Our starting design is an antibody Fv, and its target is an IraD/Gp25-like domain-containing protein from Moorena, possibly just one domain of it.

The target: MQLVFSPNSEELSTAVQFLVQGSLQQWLGELIQVERVEVKSEDTKLRVTVQYVIRRNQQRQVTEFERGL

The starting design: VH: EVQLQQSGPELVKPGASVKISCKASGYTFTKYNMNWVKQSPEKSLEWIGEMFIGLELATYNQNFKAKATLTVDQSSSTAYMQLKSLTSEDSAVYYCARKLSSDSGDVDLFLDVWGTGTTVTVSS VL: DIQMTQSPASLSASVGATVTITCRTSENVHDALAWYQQRQGKSPQLLVYAASKLADGVPSRFSGSGSGTQYSLKINSLQSEDVARYYCQHGDVSKITFGGGTQLEIK

Modelled complex:
Amino acid sequence: MQLVFSPNSEELSTAVQFLVQGSLQQWLGELIQVERVEVKSEDTKLRVTVQYVIRRNQQRQVTEFERGL
Amino acid sequence: EVQLQQSGPELVKPGASVKISCKASGYTFTKYNMNWVKQSPEKSLEWIGEMFIGLELATYNQNFKAKATLTVDQSSSTAYMQLKSLTSEDSAVYYCARKLSSDSGDVDLFLDVWGTGTTVTVSS
Amino acid sequence: DIQMTQSPASLSASVGATVTITCRTSENVHDALAWYQQRQGKSPQLLVYAASKLADGVPSRFSGSGSGTQYSLKINSLQSEDVARYYCQHGDVSKITFGGGTQLEIK
């Protein structure tokens, strides 16, 4: 998956949120239920915050990921 | 045969950076997440972080967020970890390890294949 | 975060003995627990996952058990090649925690 970003573009961040949420739910859907994905563009990287519920123990977690641009 | 071949030992000076490679073979690289683990001279194991290879997303142990940067080159099936601002406390053996994947989904939490290890020695 | 307490820190036993290593967790980990063996100079190797499932190629004299906050690795009929350091590990989707390790020796 390759995305072209303009830094600080809100429309591109929303598109990335949709793609990341769909990918995580497909990849990890037996382990977690994704509830929300927020993407924030920083100069050299994306910061991706994911809220999810772990199916095994029903605990809600928030995890932060990074991706370089 | 599934293998994770790591780059060789590093002898570096305080304040330097090092980049460790972990080349995967024998499996579909993008189907498994790659983890990095530090083993101290006292043999304690600390998890550093995880790279979701196909998404190129990394998450980190808070204790390593200022120390480590995880990257990946999917075309060469190679994961990388860069350690910066090295001190003697960073002298350790570093492992890459892939998360176990299965059809059941309950095994994605464990590390089934470990790399060969990379010894980093930070000299004074 | 989950605290992992592994005991004993070291033990020594004769060939043929049965030994047990324990791992206590600060909260219920719902069987998301693994055991690793690390022989001297080698990388760790997975022995047991999901609390009780043997990894491929692991001898049946190894077994894992437990639930909730207490888990055990048992080695029946101890062999000389079982000299190693053993670790328990808990993991979730985005976080991995290791126990402190147990050094096993033959006396």

Residues are numbered sequentially along each chain, not by an antibody convention. Every structure here is predicted, and every verdict on binding is computed from those structures rather than measured.

The heavy-chain CDR-H2 loop lies across a helix and a strand of the target. Heavy-chain Phe52, Leu55 and Leu57 between them cover target Ser23, Leu24, Leu28 and Phe65. Heavy-chain Ala58 and Thr59 hydrogen-bond to the strand's backbone, and Lys65 forms a salt bridge with target Glu64. On the light chain, His30 meets target Arg56 and Asn57, Val93 rests on Leu31 and Ile32, and Ser94 hydrogen-bonds to Tyr52. This is our first baseline.

## Round 1

We begin with heavy-chain Y32L/F52W/D106S. Phe52 packs against target Leu28 and Phe65, while Tyr32 only grazes Trp27, and Asp106 grazes Leu31 and Arg56.

The variant ranks worse, so the baseline stays. Trp52 adds target Leu24, but heavy-chain Leu55 loses that same residue, and light-chain His30 loses its hydrogen bond to Arg56. The larger ring may crowd its neighbour, though the other edits could share the blame.

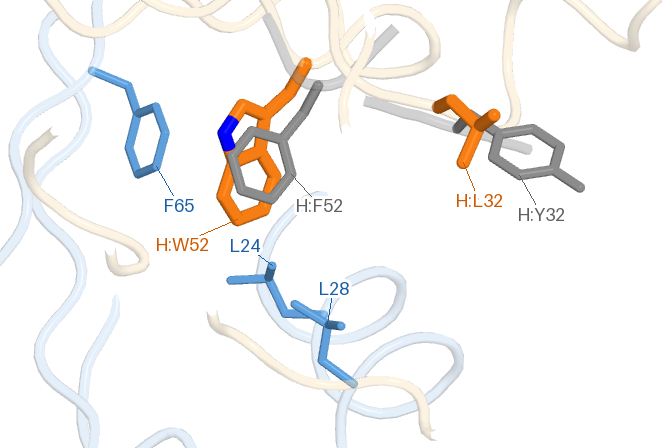
Heavy-chain F52W/Y32L by target Leu24, Leu28 and Phe65, with old side chains gray, new ones orange and target residues blue. In every panel, a dashed line is a polar contact in that particular model; some don't hold up in repeat predictions, and the text doesn't count them.

## Round 2

Next come heavy-chain L57P/D103G and light-chain D31Y. Leu57 lies on target Phe65, Asp103 has no lasting contact, and Asp31 brushes Arg56.

The predicted effect is strongly negative, and no reliable pose emerges. Proline restricts the backbone, so it may distort CDR-H2 just where the loop joins the target strand.

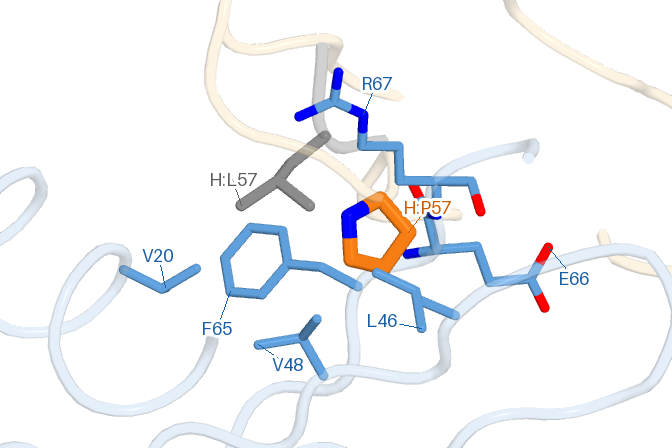
Heavy-chain L57P, laid onto the earlier pose, near target Val20, Phe65 and Arg67.

## Round 3

Now take heavy-chain L55I/L57I/A58S. Leu55 touches target Ser23 and Leu24, Leu57 touches Phe65, and Ala58 pairs its backbone with that of Glu66.

This is a predicted gain, and all three edits enter the baseline. Ile55 packs against target Leu19, Val20 and Ser23, and its backbone hydrogen-bonds to Arg67. Ile57 spans Val20, Phe65 and Arg67, and Ser58 preserves the backbone pairing. Heavy-chain Tyr60 gains a hydrogen bond to target Glu66, although Phe52 lets go of Leu28. Isoleucine branches close to the backbone, a shape that may better fill the space between helix and strand.

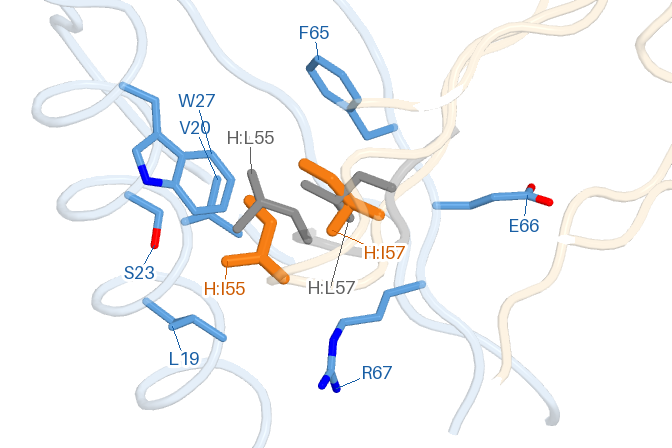
Heavy-chain L55I/L57I among target Leu19, Val20, Ser23, Phe65 and Arg67.

## Round 4

Here we have heavy-chain I57T/G105Y and light-chain S94G. Ile57 contacts target Val20, Phe65 and Arg67, Gly105 skims Glu30, and Ser94 rests on Thr63.

The result is a large predicted loss, without a trustworthy pose. Threonine keeps the branching but brings a hydroxyl into a greasy site, which is one plausible cause. Adding and removing bulk at the two other positions could matter too.

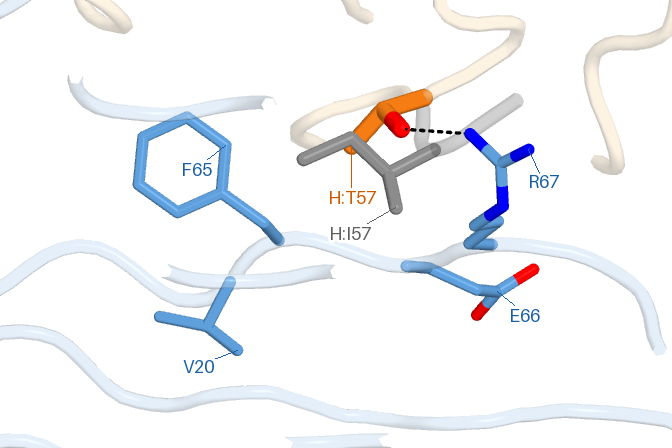
Heavy-chain I57T beside target Val20, Phe65 and Arg67.

## Round 5

Heavy-chain F52D/I57L/S58A alters CDR-H2 alone. In the baseline, Phe52 sits on target Leu24 and Phe65, Ile57 bridges helix and strand, and Ser58 bonds to the Glu66 backbone.

It ranks far worse and cannot be placed with confidence. Two edits merely restore starting residues, so suspicion falls on Asp52: burying a charge among hydrophobic side chains is usually costly.

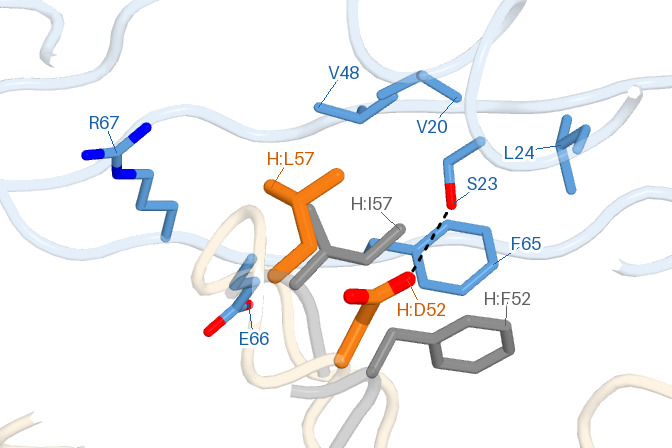
Heavy-chain I57L/F52D near target Val20, Leu24 and Phe65.

## Round 6

Consider heavy-chain F52M with light-chain V29L/D92R. Phe52 contacts target Leu24 and Phe65, while Val29 and Asp92 make only glancing contact with Arg56 and Ile54 respectively.

The combination badly underperforms in silico, and its pose is uncertain. Methionine is hydrophobic but may be a poor substitute for a flat, rigid ring. Arg92 also reverses a charge, possibly an unwelcome change near target Arg56.

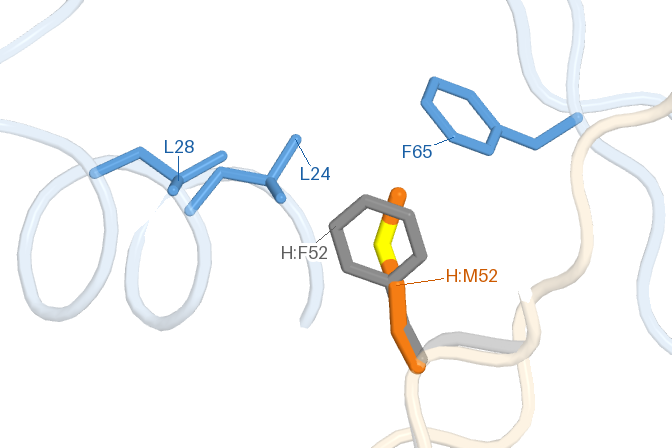
Heavy-chain F52M, overlaid on the earlier pose, with target Leu24, Leu28 and Phe65.

## Round 7

The edits are heavy-chain F52A/I57L/S102D. Phe52 and Ile57 share target Phe65 and reach Leu24 and Val20 respectively, while Ser102 brushes Trp27.

Together they are predicted to be very harmful. Ala52 and Asp102 have no stable contacts, and Leu57 retains only Phe65. Heavy-chain Ile55 loses target Leu19 and Val20, and Tyr60 loses its bond to Glu66. The hydrophobic cluster appears to loosen as a unit.

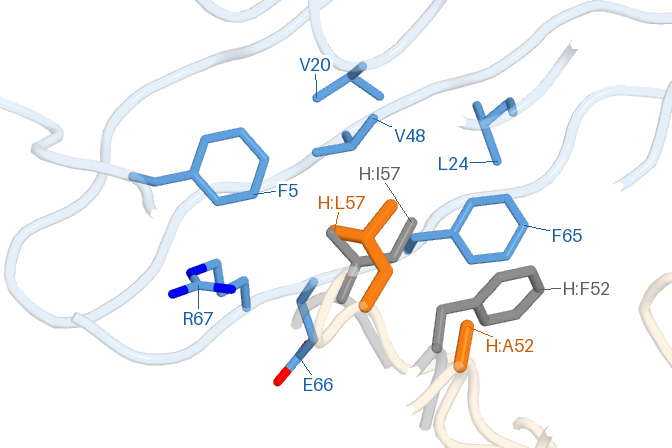
Heavy-chain I57L/F52A around target Val20, Leu24 and Phe65.

## Round 8

We turn to heavy-chain S101V/S102G and light-chain H30Y. Ser101 has no regular partner, and Ser102 skims target Trp27. His30 lies against Arg56 and Asn57, with a backbone hydrogen bond to Arg56.

This variant outperforms the baseline in silico and replaces it. Val101 now packs against target Trp27, which Gly102 still only skims. Tyr30 keeps the packing of histidine without the hydrogen bond. Covering the large tryptophan ring with a nonpolar side chain is a likely benefit, though no edit is tested alone.

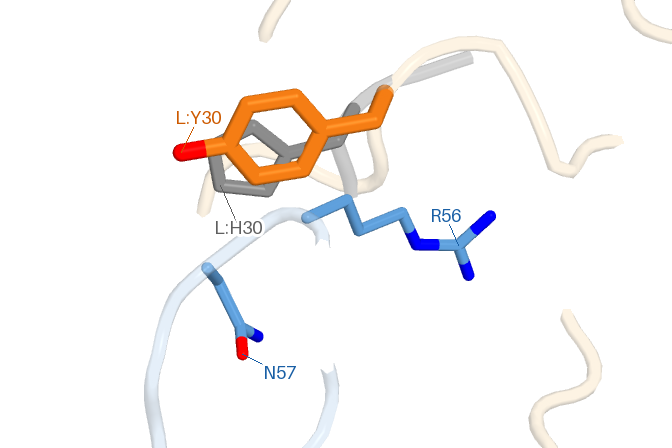
Light-chain H30Y against target Arg56 and Asn57.

## Round 9

Heavy-chain I55L/I57L/V101S restores three starting residues. At this point Ile55 touches target Leu19, Ser23 and Trp27, Ile57 touches Val20, Phe65 and Arg67, and Val101 touches Trp27.

The predicted effect is negative. Leu55 shifts to target Met1, Ser23 and Leu24, and Leu57 to Val48 and Phe65. Ser101 loses Trp27, and heavy-chain Tyr60 loses its bond to Glu66. Leucine and isoleucine have the same atoms, so shape may matter here, along with the lost cover on Trp27.

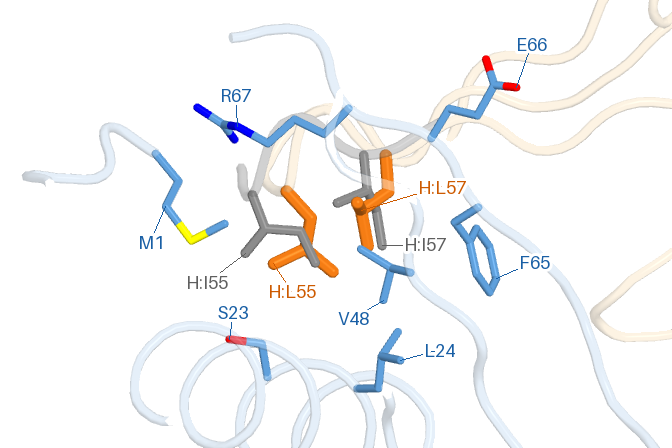
Heavy-chain I55L/I57L with target Met1, Ser23, Leu24, Val48 and Phe65.

## Round 10

Now we try heavy-chain F52L/I57V and light-chain Y30L. Phe52 reaches target Leu24, Trp27 and Phe65, Ile57 reaches Val20, Phe65 and Arg67, and Tyr30 lies on Arg56 and Asn57.

The design ranks far worse. Leu52 holds only Phe65, and Val57, one carbon shorter than isoleucine, misses Val20. Leu30 keeps its partners and adds a backbone bond to Arg56. That points toward the smaller heavy-chain residues, both of which lose touch with the helix.

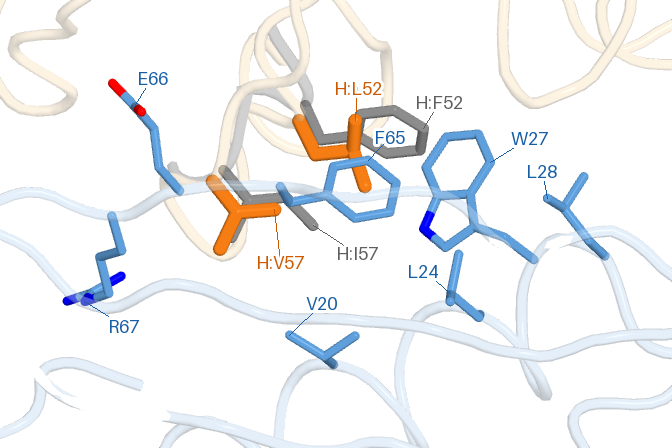
Heavy-chain I57V/F52L near target Val20, Leu24, Trp27 and Phe65.

## Round 11

This round combines heavy-chain F52Q/G102M with light-chain A32K. Phe52 sits among target Leu24, Trp27 and Phe65, while Gly102 grazes Trp27 and Ala32 grazes Arg56.

A large predicted loss follows, with no dependable pose to inspect. Glutamine puts a polar amide in the hydrophobic cluster, and lysine puts a positive charge beside target Arg56. Either could be responsible.

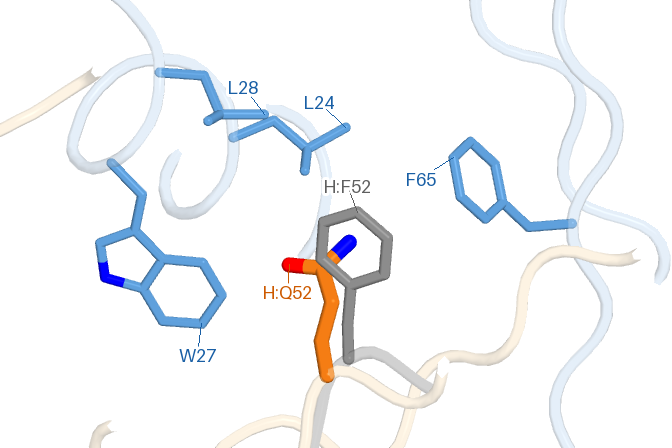
Heavy-chain F52Q, placed on the earlier pose, with target Leu24, Trp27, Leu28 and Phe65.

## Round 12

Light-chain V29I/A32D/S94T leaves the heavy chain untouched. Val29 and Ala32 both brush target Arg56, and Ser94 hydrogen-bonds to Tyr52 and Thr63.

The set is predicted to be helpful and becomes the baseline. Asp32 forms a salt bridge with Arg56, while Ile29 remains peripheral. Thr94 keeps the bond to Tyr52 and packs against Thr63 without bonding to it. Heavy-chain Val107 also gains target Leu28. The new charge pair is the most obvious explanation, although it is not isolated.

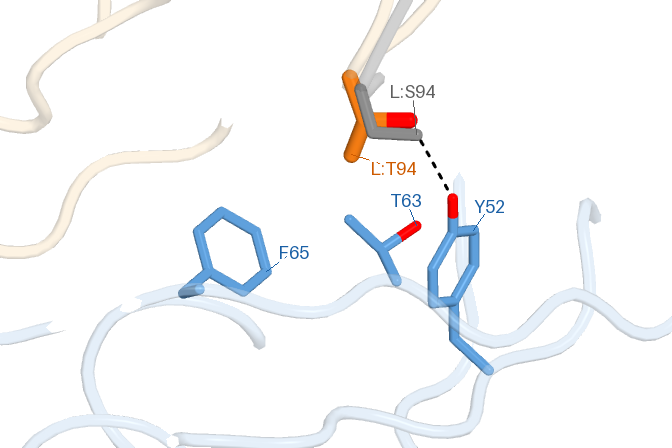
Light-chain S94T beside target Tyr52, Thr63 and Phe65.

## Round 13

Next is heavy-chain F52L/S58A/D103G. Phe52 contacts target Leu24, Trp27 and Phe65, while Ser58 and Asp103 use their backbones to bond to Glu66 and Gln26 respectively.

The predicted effect is sharply negative. Leu52 again keeps only Phe65. Ala58 retains its backbone pairing, but Gly103 loses Gln26, and heavy-chain Tyr60 loses its bond to Glu66. As in round 10, leucine seems unable to cover what the ring does.

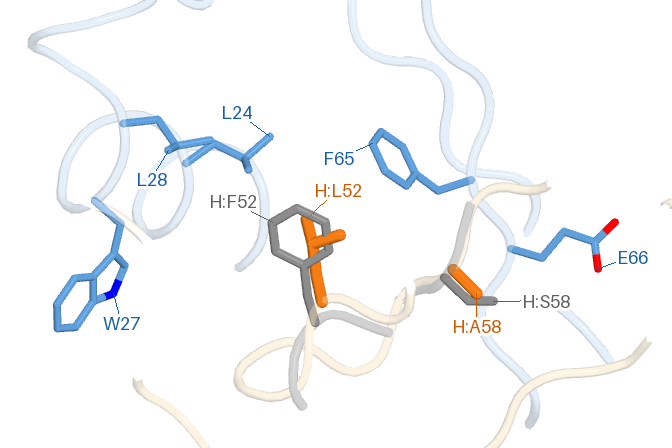
Heavy-chain F52L/S58A near target Leu24, Trp27, Phe65 and Glu66.

## Round 14

Here the edits are heavy-chain G105E and light-chain I29A/Y30A. Gly105 lightly touches target Gln26, Trp27 and Glu30. Ile29 skims Arg56, and Tyr30 packs against it.

The variant underperforms in silico. Ala29 loses contact, Ala30 only grazes Arg56, and Glu105 sits at the edge of target Glu30. Heavy-chain Phe52 and Val107 lose Trp27 and Leu28 respectively. Reduced cover on the arginine and repulsion between the glutamates may both contribute.

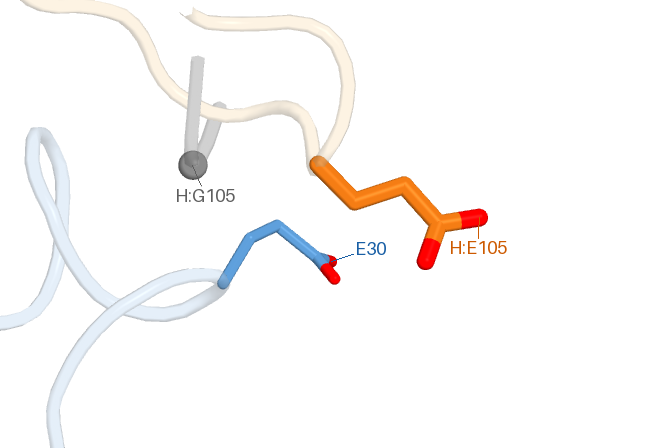
Heavy-chain G105E by target Glu30, with the old binder laid onto the new pose.

## Round 15

Take heavy-chain S58A/V101P with light-chain D32A. Ser58 pairs with the backbone of target Glu66, Val101 rests on Trp27, and Asp32 makes the salt bridge to Arg56.

It ranks worse, and the baseline holds. Ala58 keeps its pairing, but Pro101 leaves Trp27, the salt bridge disappears, and heavy-chain Tyr60 loses its bond to Glu66. Giving up contacts gained in earlier rounds probably explains the drop.

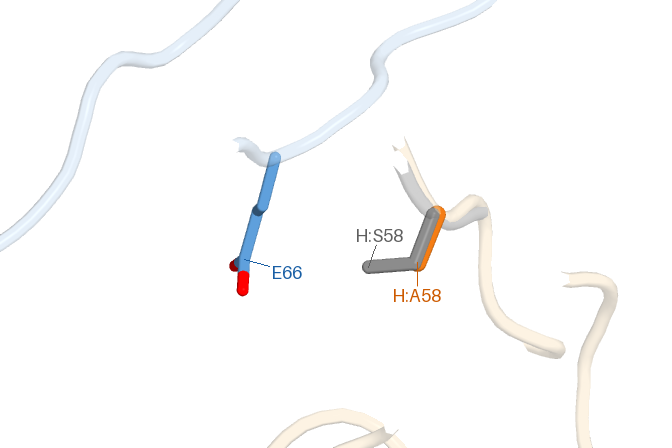
Heavy-chain S58A alongside target Glu66.

## What the target wants

The best design comes from round 12 and carries heavy-chain L55I/L57I/A58S/S101V/S102G and light-chain V29I/H30Y/A32D/S94T. It ranks far better than the start, with a confidently predicted interface.

Its sequence: VH: EVQLQQSGPELVKPGASVKISCKASGYTFTKYNMNWVKQSPEKSLEWIGEMFIGIEISTYNQNFKAKATLTVDQSSSTAYMQLKSLTSEDSAVYYCARKLVGDSGDVDLFLDVWGTGTTVTVSS VL: DIQMTQSPASLSASVGATVTITCRTSENIYDDLAWYQQRQGKSPQLLVYAASKLADGVPSRFSGSGSGTQYSLKINSLQSEDVARYYCQHGDVTKITFGGGTQLEIK

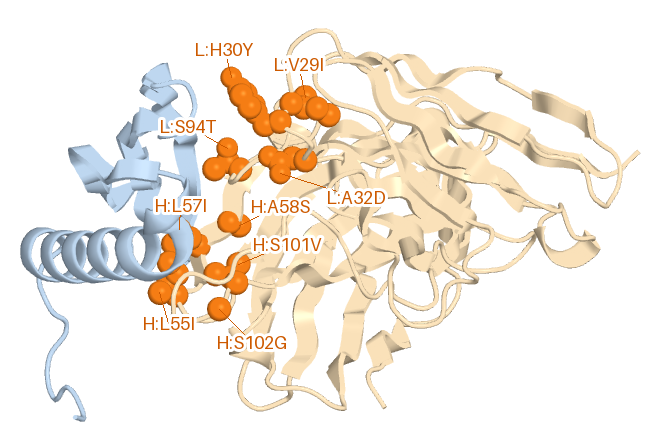
The whole final complex, with the target pale blue, the binder pale orange and side chains that differ from the start as orange spheres.

Bearing in mind that edits always come in groups, the predictions favor a closely fitted hydrophobic cluster between the target's helix and strand. That means phenylalanine at heavy-chain 52 against target Leu24, Trp27 and Phe65, and isoleucines at heavy-chain 55 and 57 reaching Leu19, Val20 and Arg67. Valines at heavy-chain 101 and 107 and light-chain 93 extend the cover over target Trp27, Leu28 and Leu31.

Around that core, they favor polar partners. Heavy-chain Ser58, Thr59, Tyr60 and Lys65 hold target Glu64 and Glu66, and light-chain Thr94 bonds to Tyr52. Target Arg56 appears best served by an acid at light-chain 32 and a sizeable side chain, such as tyrosine, at light-chain 30.

The predictions argue against replacing heavy-chain Phe52, since every variant that does so ranks worse, and against shorter, polar or proline residues at heavy-chain 57. They also discourage uncovering target Trp27 and, more tentatively, placing like charges beside target Arg56 or Glu30.